# Mutating a nanobody against a bacterial receiver domain

The target is a bacterial cyclic-phosphate processing Receiver domain-containing protein.

Target sequence: MKLWLDDVRPAPPGWVQARTIEEAQRWLVTGEVEEASLDHDLGVEQPDGRALVRWMAQTGHWPKHRPVVHSMNPVGRMYMEGVIERYFGKRPEDA

Starting nanobody, numbered sequentially along the chain: QVQLQESGGGLVQPGGSLRLSCAASGTTISTYPLGWYRQAPGKERELVASIIDSGSTYYAESVEGRFTISRDNVKNTLYLQMNSLKPEDTAMYYCRDYITKSWGQGTQVTVSS

Modelled complex:
């Protein structure tokens, strides 16, 4: 499946919408997420997308393909892309 | 120990409907992501539909608009309502608990004239 993490923008056709980090995590643990597109800014009442990429690196629950970041927040994008660059495809047991 | 038991399969004509059930024991399904998979002879098992604990759902493109996944937390049972059945839907259908990684035994669905 294809996962869209955004609290405001609707998912494209054929993508599953997650509006929170918790929803995205529940989809990721299924092992069936092939592609993910991640926003950074998810509203003021919850953690931003940085928390999700850290969780993926810590637990090893990655999409099958390298996730992309669709955020317009340049600082948040750089952080998230850096975590993905460093840890995607790595084993979590050394964390 | 988690046990999953599928039922409700059978032989049905094209365009017909079936409702599959997956009764769970040894776990409470209301808090877990769950899924339906199917396997036709000579093919790999494929995801049909999934539901997460918030109630959000996913469907494979081949079944979108025809199948509906749901759960009844009182009965601790996962359902798959299958409408407008096609011969291509013929397969063994399995439920899965993604947290325990458990599978049911399967229930056969055959769509034929």
């Amino acid at each position: 499946m294809k996962l869209w993490l955004d609290d405001v923008r609707p998912a494209p056709p054929g993508w599953v919408q997650a509006r929170t980090i918790e929803e995205a995590q529940r989809w990721l643990v299924t092992g069936e997420v092939e592609e993910a597109s991640l926003d950074h800014d998810l509203g003021v009442e919850q953690p931003d997308g940085r928390a999700l990429v850290r969780w993926m690196a810590q637990t090893g629950h990655w999409p099958k393909h390298r996730p992309v970041v669709h955020s317009m927040n340049p600082v948040g994008r750089m952080y998230m892309e850096g975590v993905i660059e460093r840890y995607f495809g790595k084993r979590p047991e050394d964390a | 120990q988690v046990q999953l038991q599928e039922s409700g399969g059978g032989l049905v004509q094209p365009g017909g409907s079936l409702r599959l059930s997956c009764a769970a024991s040894g776990t409470t399904i209301s808090t877990y992501p769950l899924g339906w998979y199917r396997q036709a002879p000579g093919k790999e098992r494929e995801l049909v539909a999934s539901i997460i604990d918030s109630g959000s759902t996913y469907y494979a493109e081949s079944v979108e608009g025809r199948f509906t996944i749901s759960r009844d937390n009182v009965k601790n049972t996962l359902y798959l309502q299958m409408n407008s059945l096609k011969p291509e839907d013929t397969a063994m259908y399995y439920c899965r608990d993604y947290i325990t990684k458990s599978w049911g035994q399967g229930t056969q669905v055959t769509v034929s004239s």

All structures and binding effects described here are inferred by computation, and none has been measured.

## 1. Asp53Pro

With Asp53Pro, in the nanobody's CDR2, computed binding goes up. The aspartate forms a salt bridge with Arg26 on a target helix, and proline gives that up while still lying against the arginine. Nearby, the nanobody's Ser54 settles against target Glu23, and Ser56 loses its hydrogen bond to that glutamate. Proline restricts the backbone, so it may hold the loop in a useful shape. This variant becomes the parent sequence.

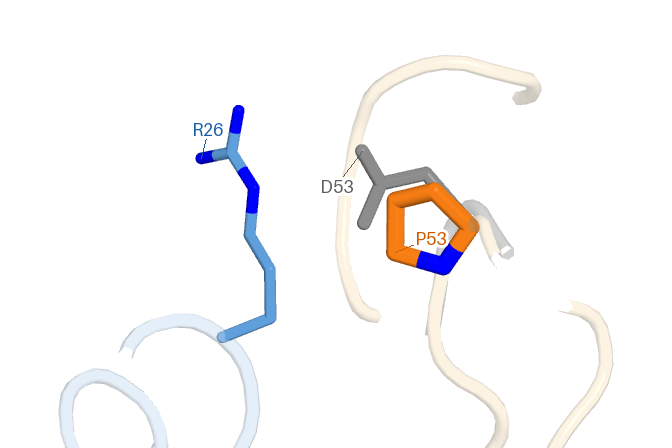
Asp53Pro beside Arg26, with the old side chain in gray, the new one in orange and the target's residues in blue. The close-ups each come from a single predicted structure, whose polar contacts are dashed; the text counts only contacts that most of the models share.

## 2. Ser56Phe

Ser56Phe sends computed binding sharply down. In the parent sequence, this small CDR2 serine rests against target Trp27. An aromatic ring could in principle stack on a tryptophan, but the variant has no reliable placement on the target, perhaps because there is too little room for the ring. Serine stays.

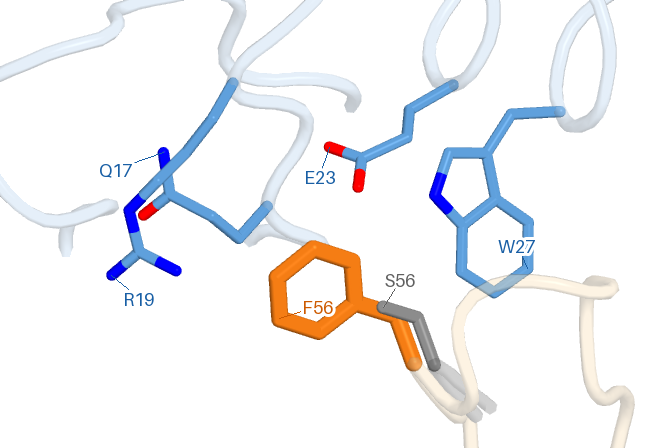
Ser56Phe with target Gln17, Arg19, Glu23 and Trp27.

## 3. Ser56Glu

Computed binding also falls steeply with Ser56Glu, and again no convincing complex emerges. Glutamate would bring a negative charge next to the target's Trp27 and close to its acidic Glu23. Since both a neutral ring and a charged chain fare badly, their shared problem may simply be that they are larger than serine, which is retained.

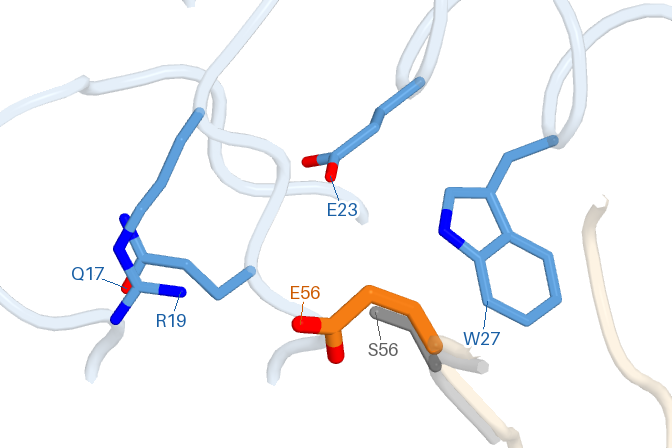
Ser56Glu with target Gln17, Arg19, Glu23 and Trp27.

## 4. Ser54Thr

Ser54Thr, also in CDR2, lowers computed binding. The serine both touches target Glu23 and makes a hydrogen bond to it, whereas threonine keeps only the touch. Threonine has a hydroxyl too, but its extra methyl group may turn that hydroxyl away from the carboxylate. The parent sequence is unchanged.

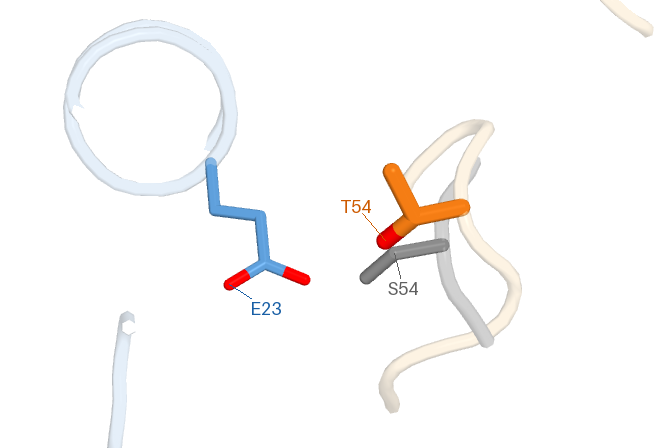
Ser54Thr next to target Glu23.

## 5. Tyr98Phe

Tyr98Phe removes a hydroxyl in CDR3, and computed binding goes down. Tyrosine lies against target Thr30, and phenylalanine keeps that contact while also meeting target Glu32 in the adjoining loop. Meanwhile, the nanobody's Ser50 comes away from target Trp27. A bare ring is probably a poorer neighbor for this polar patch, and the lost contact suggests a small shift in seating. Tyrosine is kept.

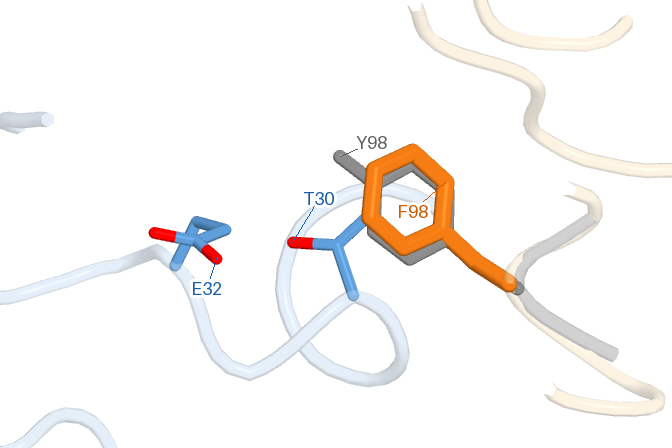
Tyr98Phe with target Thr30 and Glu32.

## 6. Tyr58Arg

Computed binding drops a long way with Tyr58Arg. This CDR2 tyrosine covers a hydrophobic patch formed by the target's strand residues Met1 and Val16 and its helical Trp27. With arginine, the nanobody's position becomes uncertain. A flexible, charged chain is presumably a poor substitute for a broad ring on such a greasy surface, and the mutation is discarded.

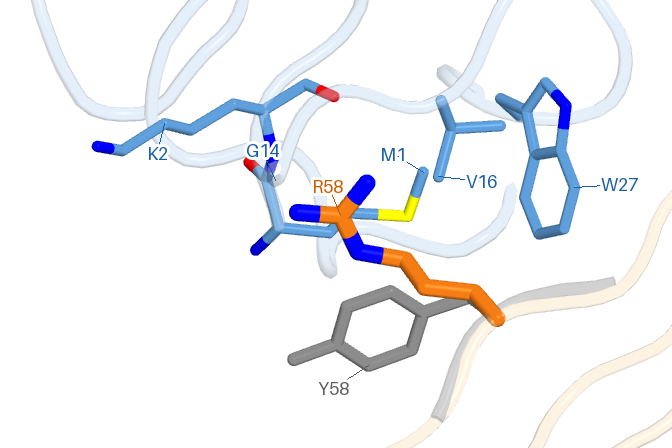
Tyr58Arg laid onto the parent sequence's pose, with target Met1, Lys2, Gly14, Val16 and Trp27.

## 7. Ser54Glu

Ser54Glu raises computed binding. Serine's hydrogen bond to target Glu23 is gone, but the longer side chain lies along both Glu23 and Arg26 and forms a salt bridge with the arginine. The gain comes despite a like charge nearby, target Glu22, and the loss of contact between the nanobody's Ser56 and target Trp27. Added reach, charge pairing or both could be responsible. The parent sequence now carries Asp53Pro/Ser54Glu.

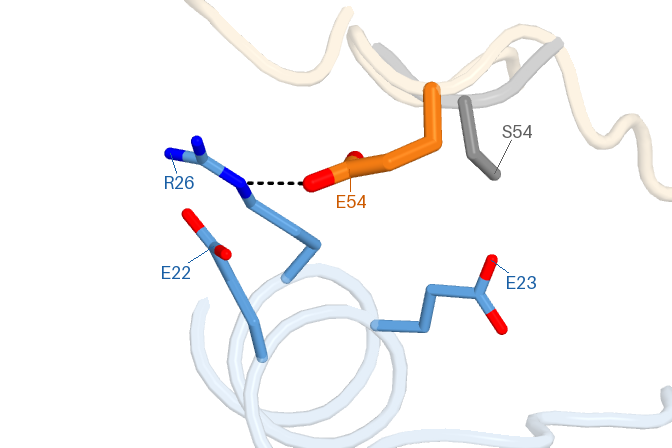
Ser54Glu among target Glu22, Glu23 and Arg26.

## 8. Tyr58Asp

Tyr58Asp takes computed binding far down and leaves no trustworthy model of the complex. Aspartate is too short to span target Met1, Val16 and Trp27 as tyrosine does, and burying its carboxylate there would be costly. Both signs of charge have now done badly, which points to a need for nonpolar surface. Tyr58 remains.

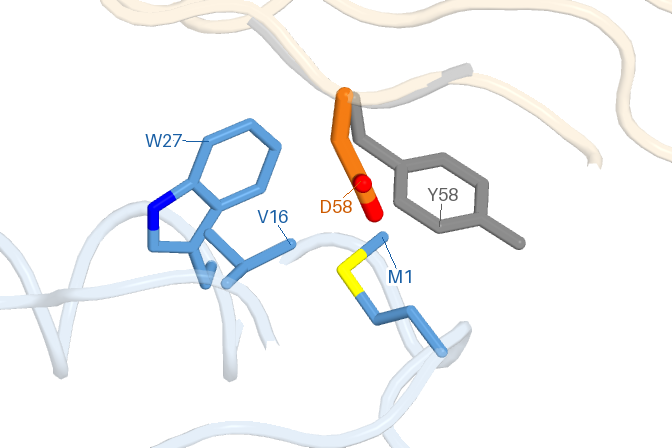
Tyr58Asp laid onto the parent sequence's pose, with target Met1, Val16 and Trp27.

## 9. Tyr98Lys

With Tyr98Lys, computed binding falls heavily. Lysine might seem a natural partner for the nearby target Glu32, but the variant finds no well-defined position. It gives up the ring that rests on target Thr30, and because phenylalanine did less harm, that ring is probably a large part of what tyrosine offers. The parent sequence keeps Tyr98.

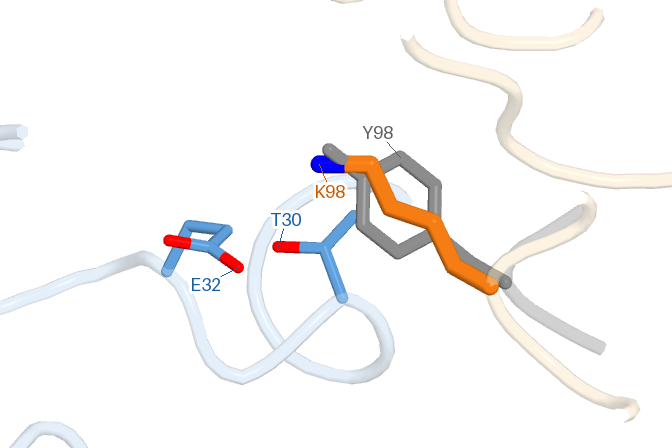
Tyr98Lys with target Thr30 and Glu32.

## 10. Ile52Thr

Ile52Thr brings a large drop in computed binding. The isoleucine sits in CDR2 against the face of the target helix, touching Glu23, Arg26 and Trp27. Threonine is similarly branched but smaller and more polar, and with it the complex cannot be modelled with confidence. It likely leaves the tryptophan and the aliphatic stems of the charged residues poorly covered, so isoleucine stays.

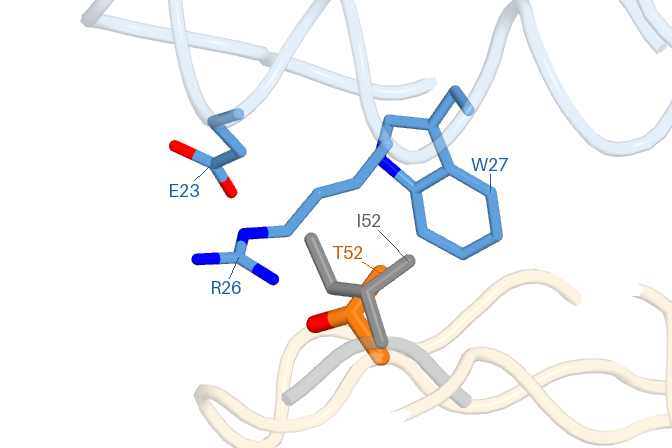
Ile52Thr with target Glu23, Arg26 and Trp27.

## 11. Ile52Tyr

For Ile52Tyr, computed binding is again far down, with no dependable binding arrangement. Tyrosine has plenty of nonpolar surface, but its long, flat ring probably cannot fit where isoleucine nestles among target Glu23, Arg26 and Trp27. Shape seems to matter here along with hydrophobicity. The mutation is not carried forward.

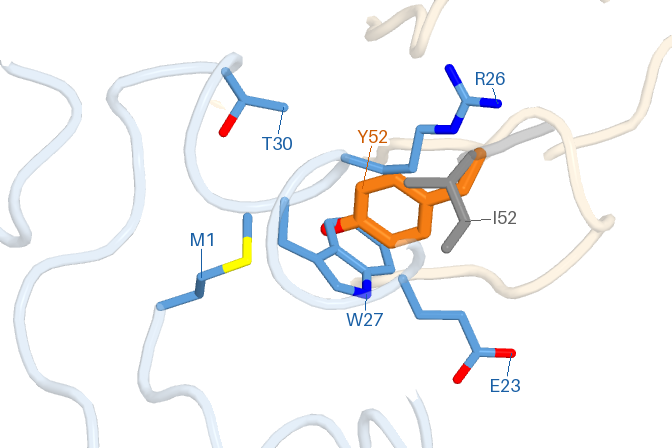
Ile52Tyr laid onto the parent sequence's pose, with target Met1, Glu23, Arg26, Trp27 and Thr30.

## 12. Glu54Asp

Glu54Asp shortens the side chain by one methylene, and computed binding plunges. Glutamate runs alongside target Glu23 to pair with Arg26, while the aspartate variant has no settled placement. The charge is the same, so geometry is the likely cause: a shorter arm may hold the carboxylate near target Glu22 and Glu23 without reaching the arginine well. Glu54 is retained.

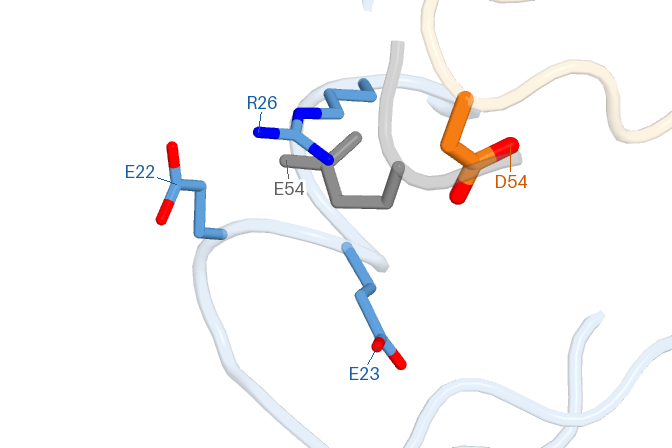
Glu54Asp among target Glu22, Glu23 and Arg26.

## 13. Ile99Phe

Computed binding declines with Ile99Phe in CDR3. Isoleucine only grazes target Val29, and the larger phenylalanine makes no consistent contact with the target. The nanobody's Pro33 does gain contact with target Arg26 and Val29, so the contacts offer no clear explanation for the decline. Isoleucine stays in the parent sequence.

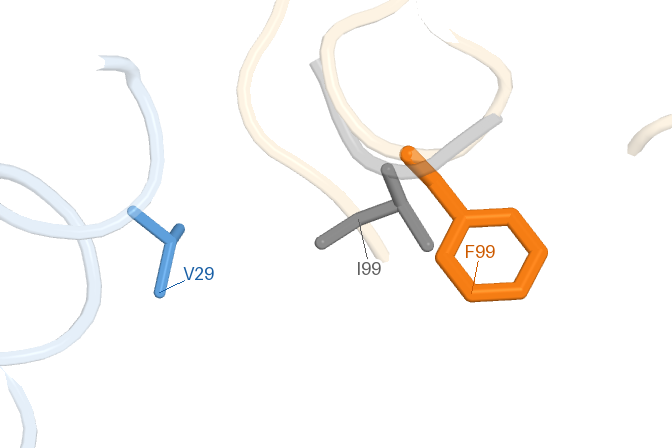
Ile99Phe near target Val29.

## 14. Ile52Gln

Ile52Gln pushes computed binding far down. Glutamine could in principle make hydrogen bonds to target Glu23 or Arg26, yet no credible complex results, and the nonpolar cover that isoleucine gives Trp27 is presumably lost. Taken with threonine and tyrosine, this suggests a site that needs a compact, fully hydrophobic side chain. Ile52 is kept.

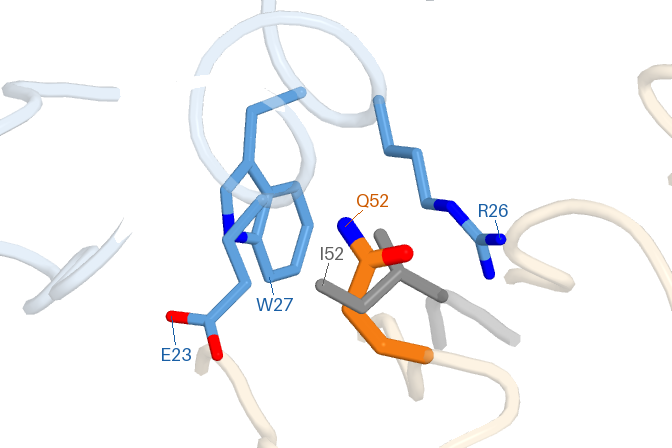
Ile52Gln with target Glu23, Arg26 and Trp27.

## 15. Tyr32His

Tyr32His, in the nanobody's CDR1, moves computed binding up. Neither the tyrosine nor the histidine is in regular contact with the target. The differences lie elsewhere: the nanobody's Ser56 returns to target Trp27, and its Pro33 leaves target Thr30. The effect may be indirect, through the way the loops sit, but the contacts do not establish a cause. The parent sequence becomes Tyr32His/Asp53Pro/Ser54Glu.

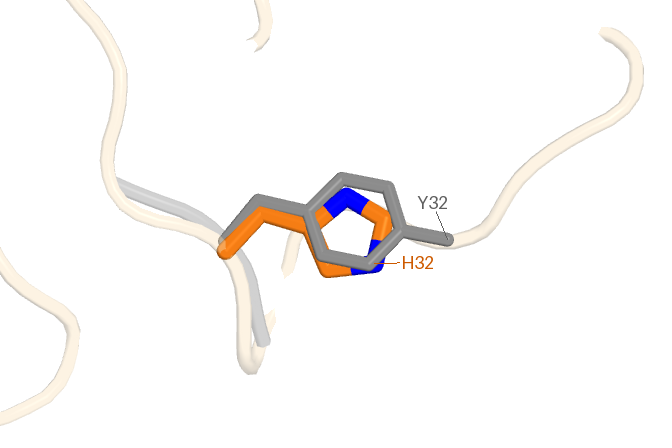
Tyr32His, with no target residue close enough to be drawn.

## 16. Tyr58Ile

Under Tyr58Ile, computed binding goes down. Isoleucine still meets target Met1 and Trp27 but no longer reaches Val16, and the nanobody's Ile52 loses touch with target Glu23. The penalty is milder than with arginine or aspartate, consistent with a patch that accepts nonpolar side chains but is best covered by a broad ring. Tyrosine remains.

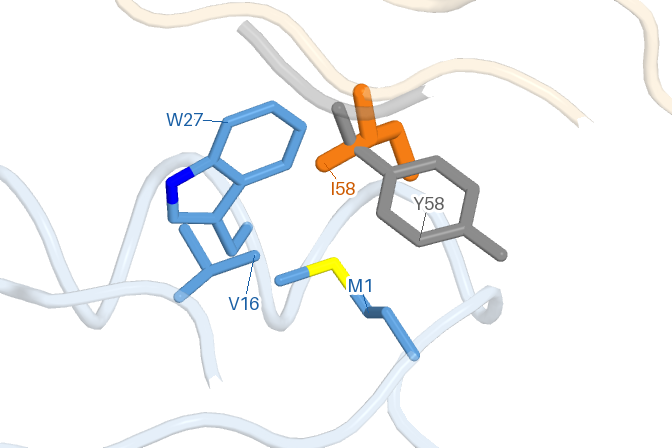
Tyr58Ile with target Met1, Val16 and Trp27.

## 17. Pro53Ile

Pro53Ile cuts computed binding severely. Isoleucine keeps proline's contact with target Arg26 and adds one with Glu23, but the neighboring nanobody Glu54 loses its hold on both residues, salt bridge included. The bulkier side chain may crowd Glu54 out, or the loop may change shape without proline's constraint. A contact gained at one position can evidently cost others next door. Proline is retained.

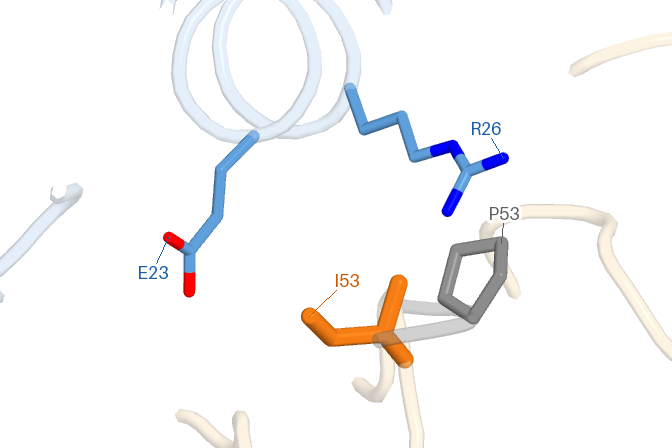
Pro53Ile with target Glu23 and Arg26.

## 18. Pro33Leu

Computed binding goes down steeply with Pro33Leu. This CDR1 proline lies against target Arg26, and the leucine variant cannot be placed on the target with any certainty. Leucine is larger and frees the backbone, so either crowding against the helix or a change in the loop could be to blame. The parent sequence keeps Pro33.

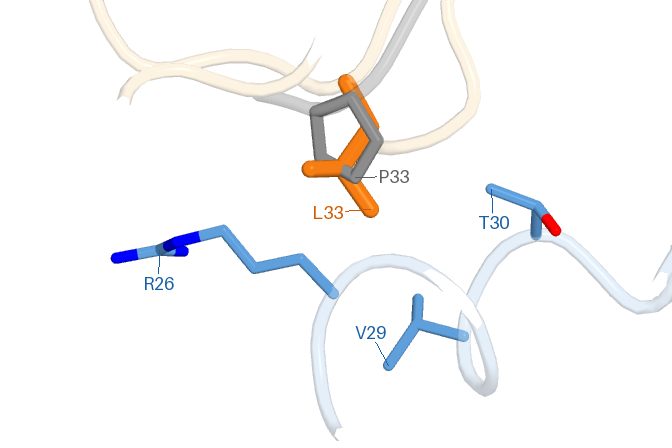
Pro33Leu with target Arg26, Val29 and Thr30.

## 19. Glu54Gln

Glu54Gln leaves computed binding essentially level. Glutamine still lies against target Glu23 but loses both the packing and the salt bridge with Arg26. It also removes the like charge near target Glu22, and the nanobody's Pro33 picks up target Thr30. These changes may offset one another, and the tie suggests that length matters more here than charge. With no clear gain, Glu54 stays.

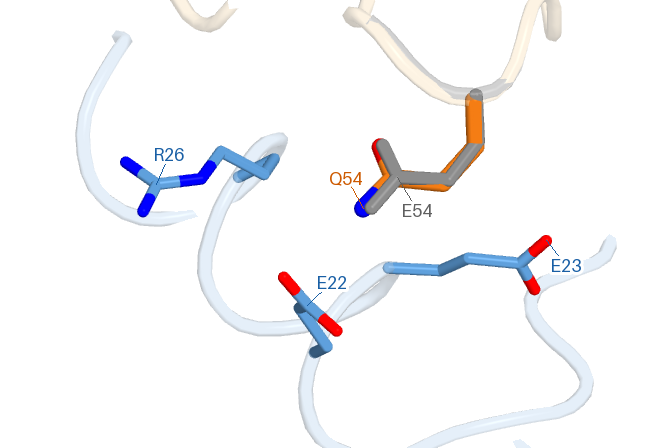
Glu54Gln among target Glu22, Glu23 and Arg26.

## What the predictions favor

The best design is variant 15, which carries Tyr32His/Asp53Pro/Ser54Glu. Its computed binding is far above that of the starting nanobody, although the predicted interface is only moderately confident.

Final sequence: QVQLQESGGGLVQPGGSLRLSCAASGTTISTHPLGWYRQAPGKERELVASIIPEGSTYYAESVEGRFTISRDNVKNTLYLQMNSLKPEDTAMYYCRDYITKSWGQGTQVTVSS

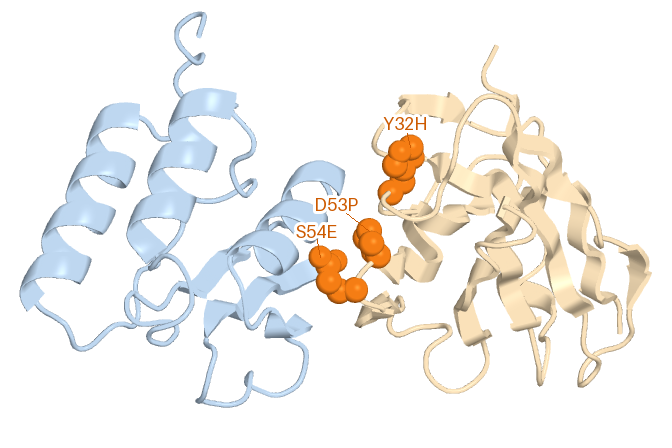
The final complex, with the target in pale blue, the nanobody in pale orange and the side chains that differ from the start as orange spheres.

In these models, CDR2 carries most of the interface, sitting on the target helix that bears Glu23, Arg26 and Trp27. The predictions favor a compact hydrophobic side chain, isoleucine, at nanobody position 52, a small serine at 56 beside Trp27, and a broad tyrosine ring at 58 to cover target Met1, Val16 and Trp27. Around target Arg26 they favor prolines at 33 and 53, with a long polar side chain at 54, where glutamate and glutamine do about equally well.

Further along, tyrosine is preferred at nanobody position 98, against target Thr30. The framework's Tyr37 and Leu47 meet target Glu32, the tyrosine through a hydrogen bond, though neither was varied. Histidine is favored over tyrosine at nanobody position 32 without a steady contact of its own.

The changes to avoid are polar or oversized side chains at 52, larger ones at 56, charges at 58, lysine at 98, aspartate or threonine at 54, phenylalanine at 99, and bulky aliphatic replacements for either proline. Overall, this target is predicted to reward close-fitting nonpolar cover around Trp27 and Arg26 more dependably than added charge.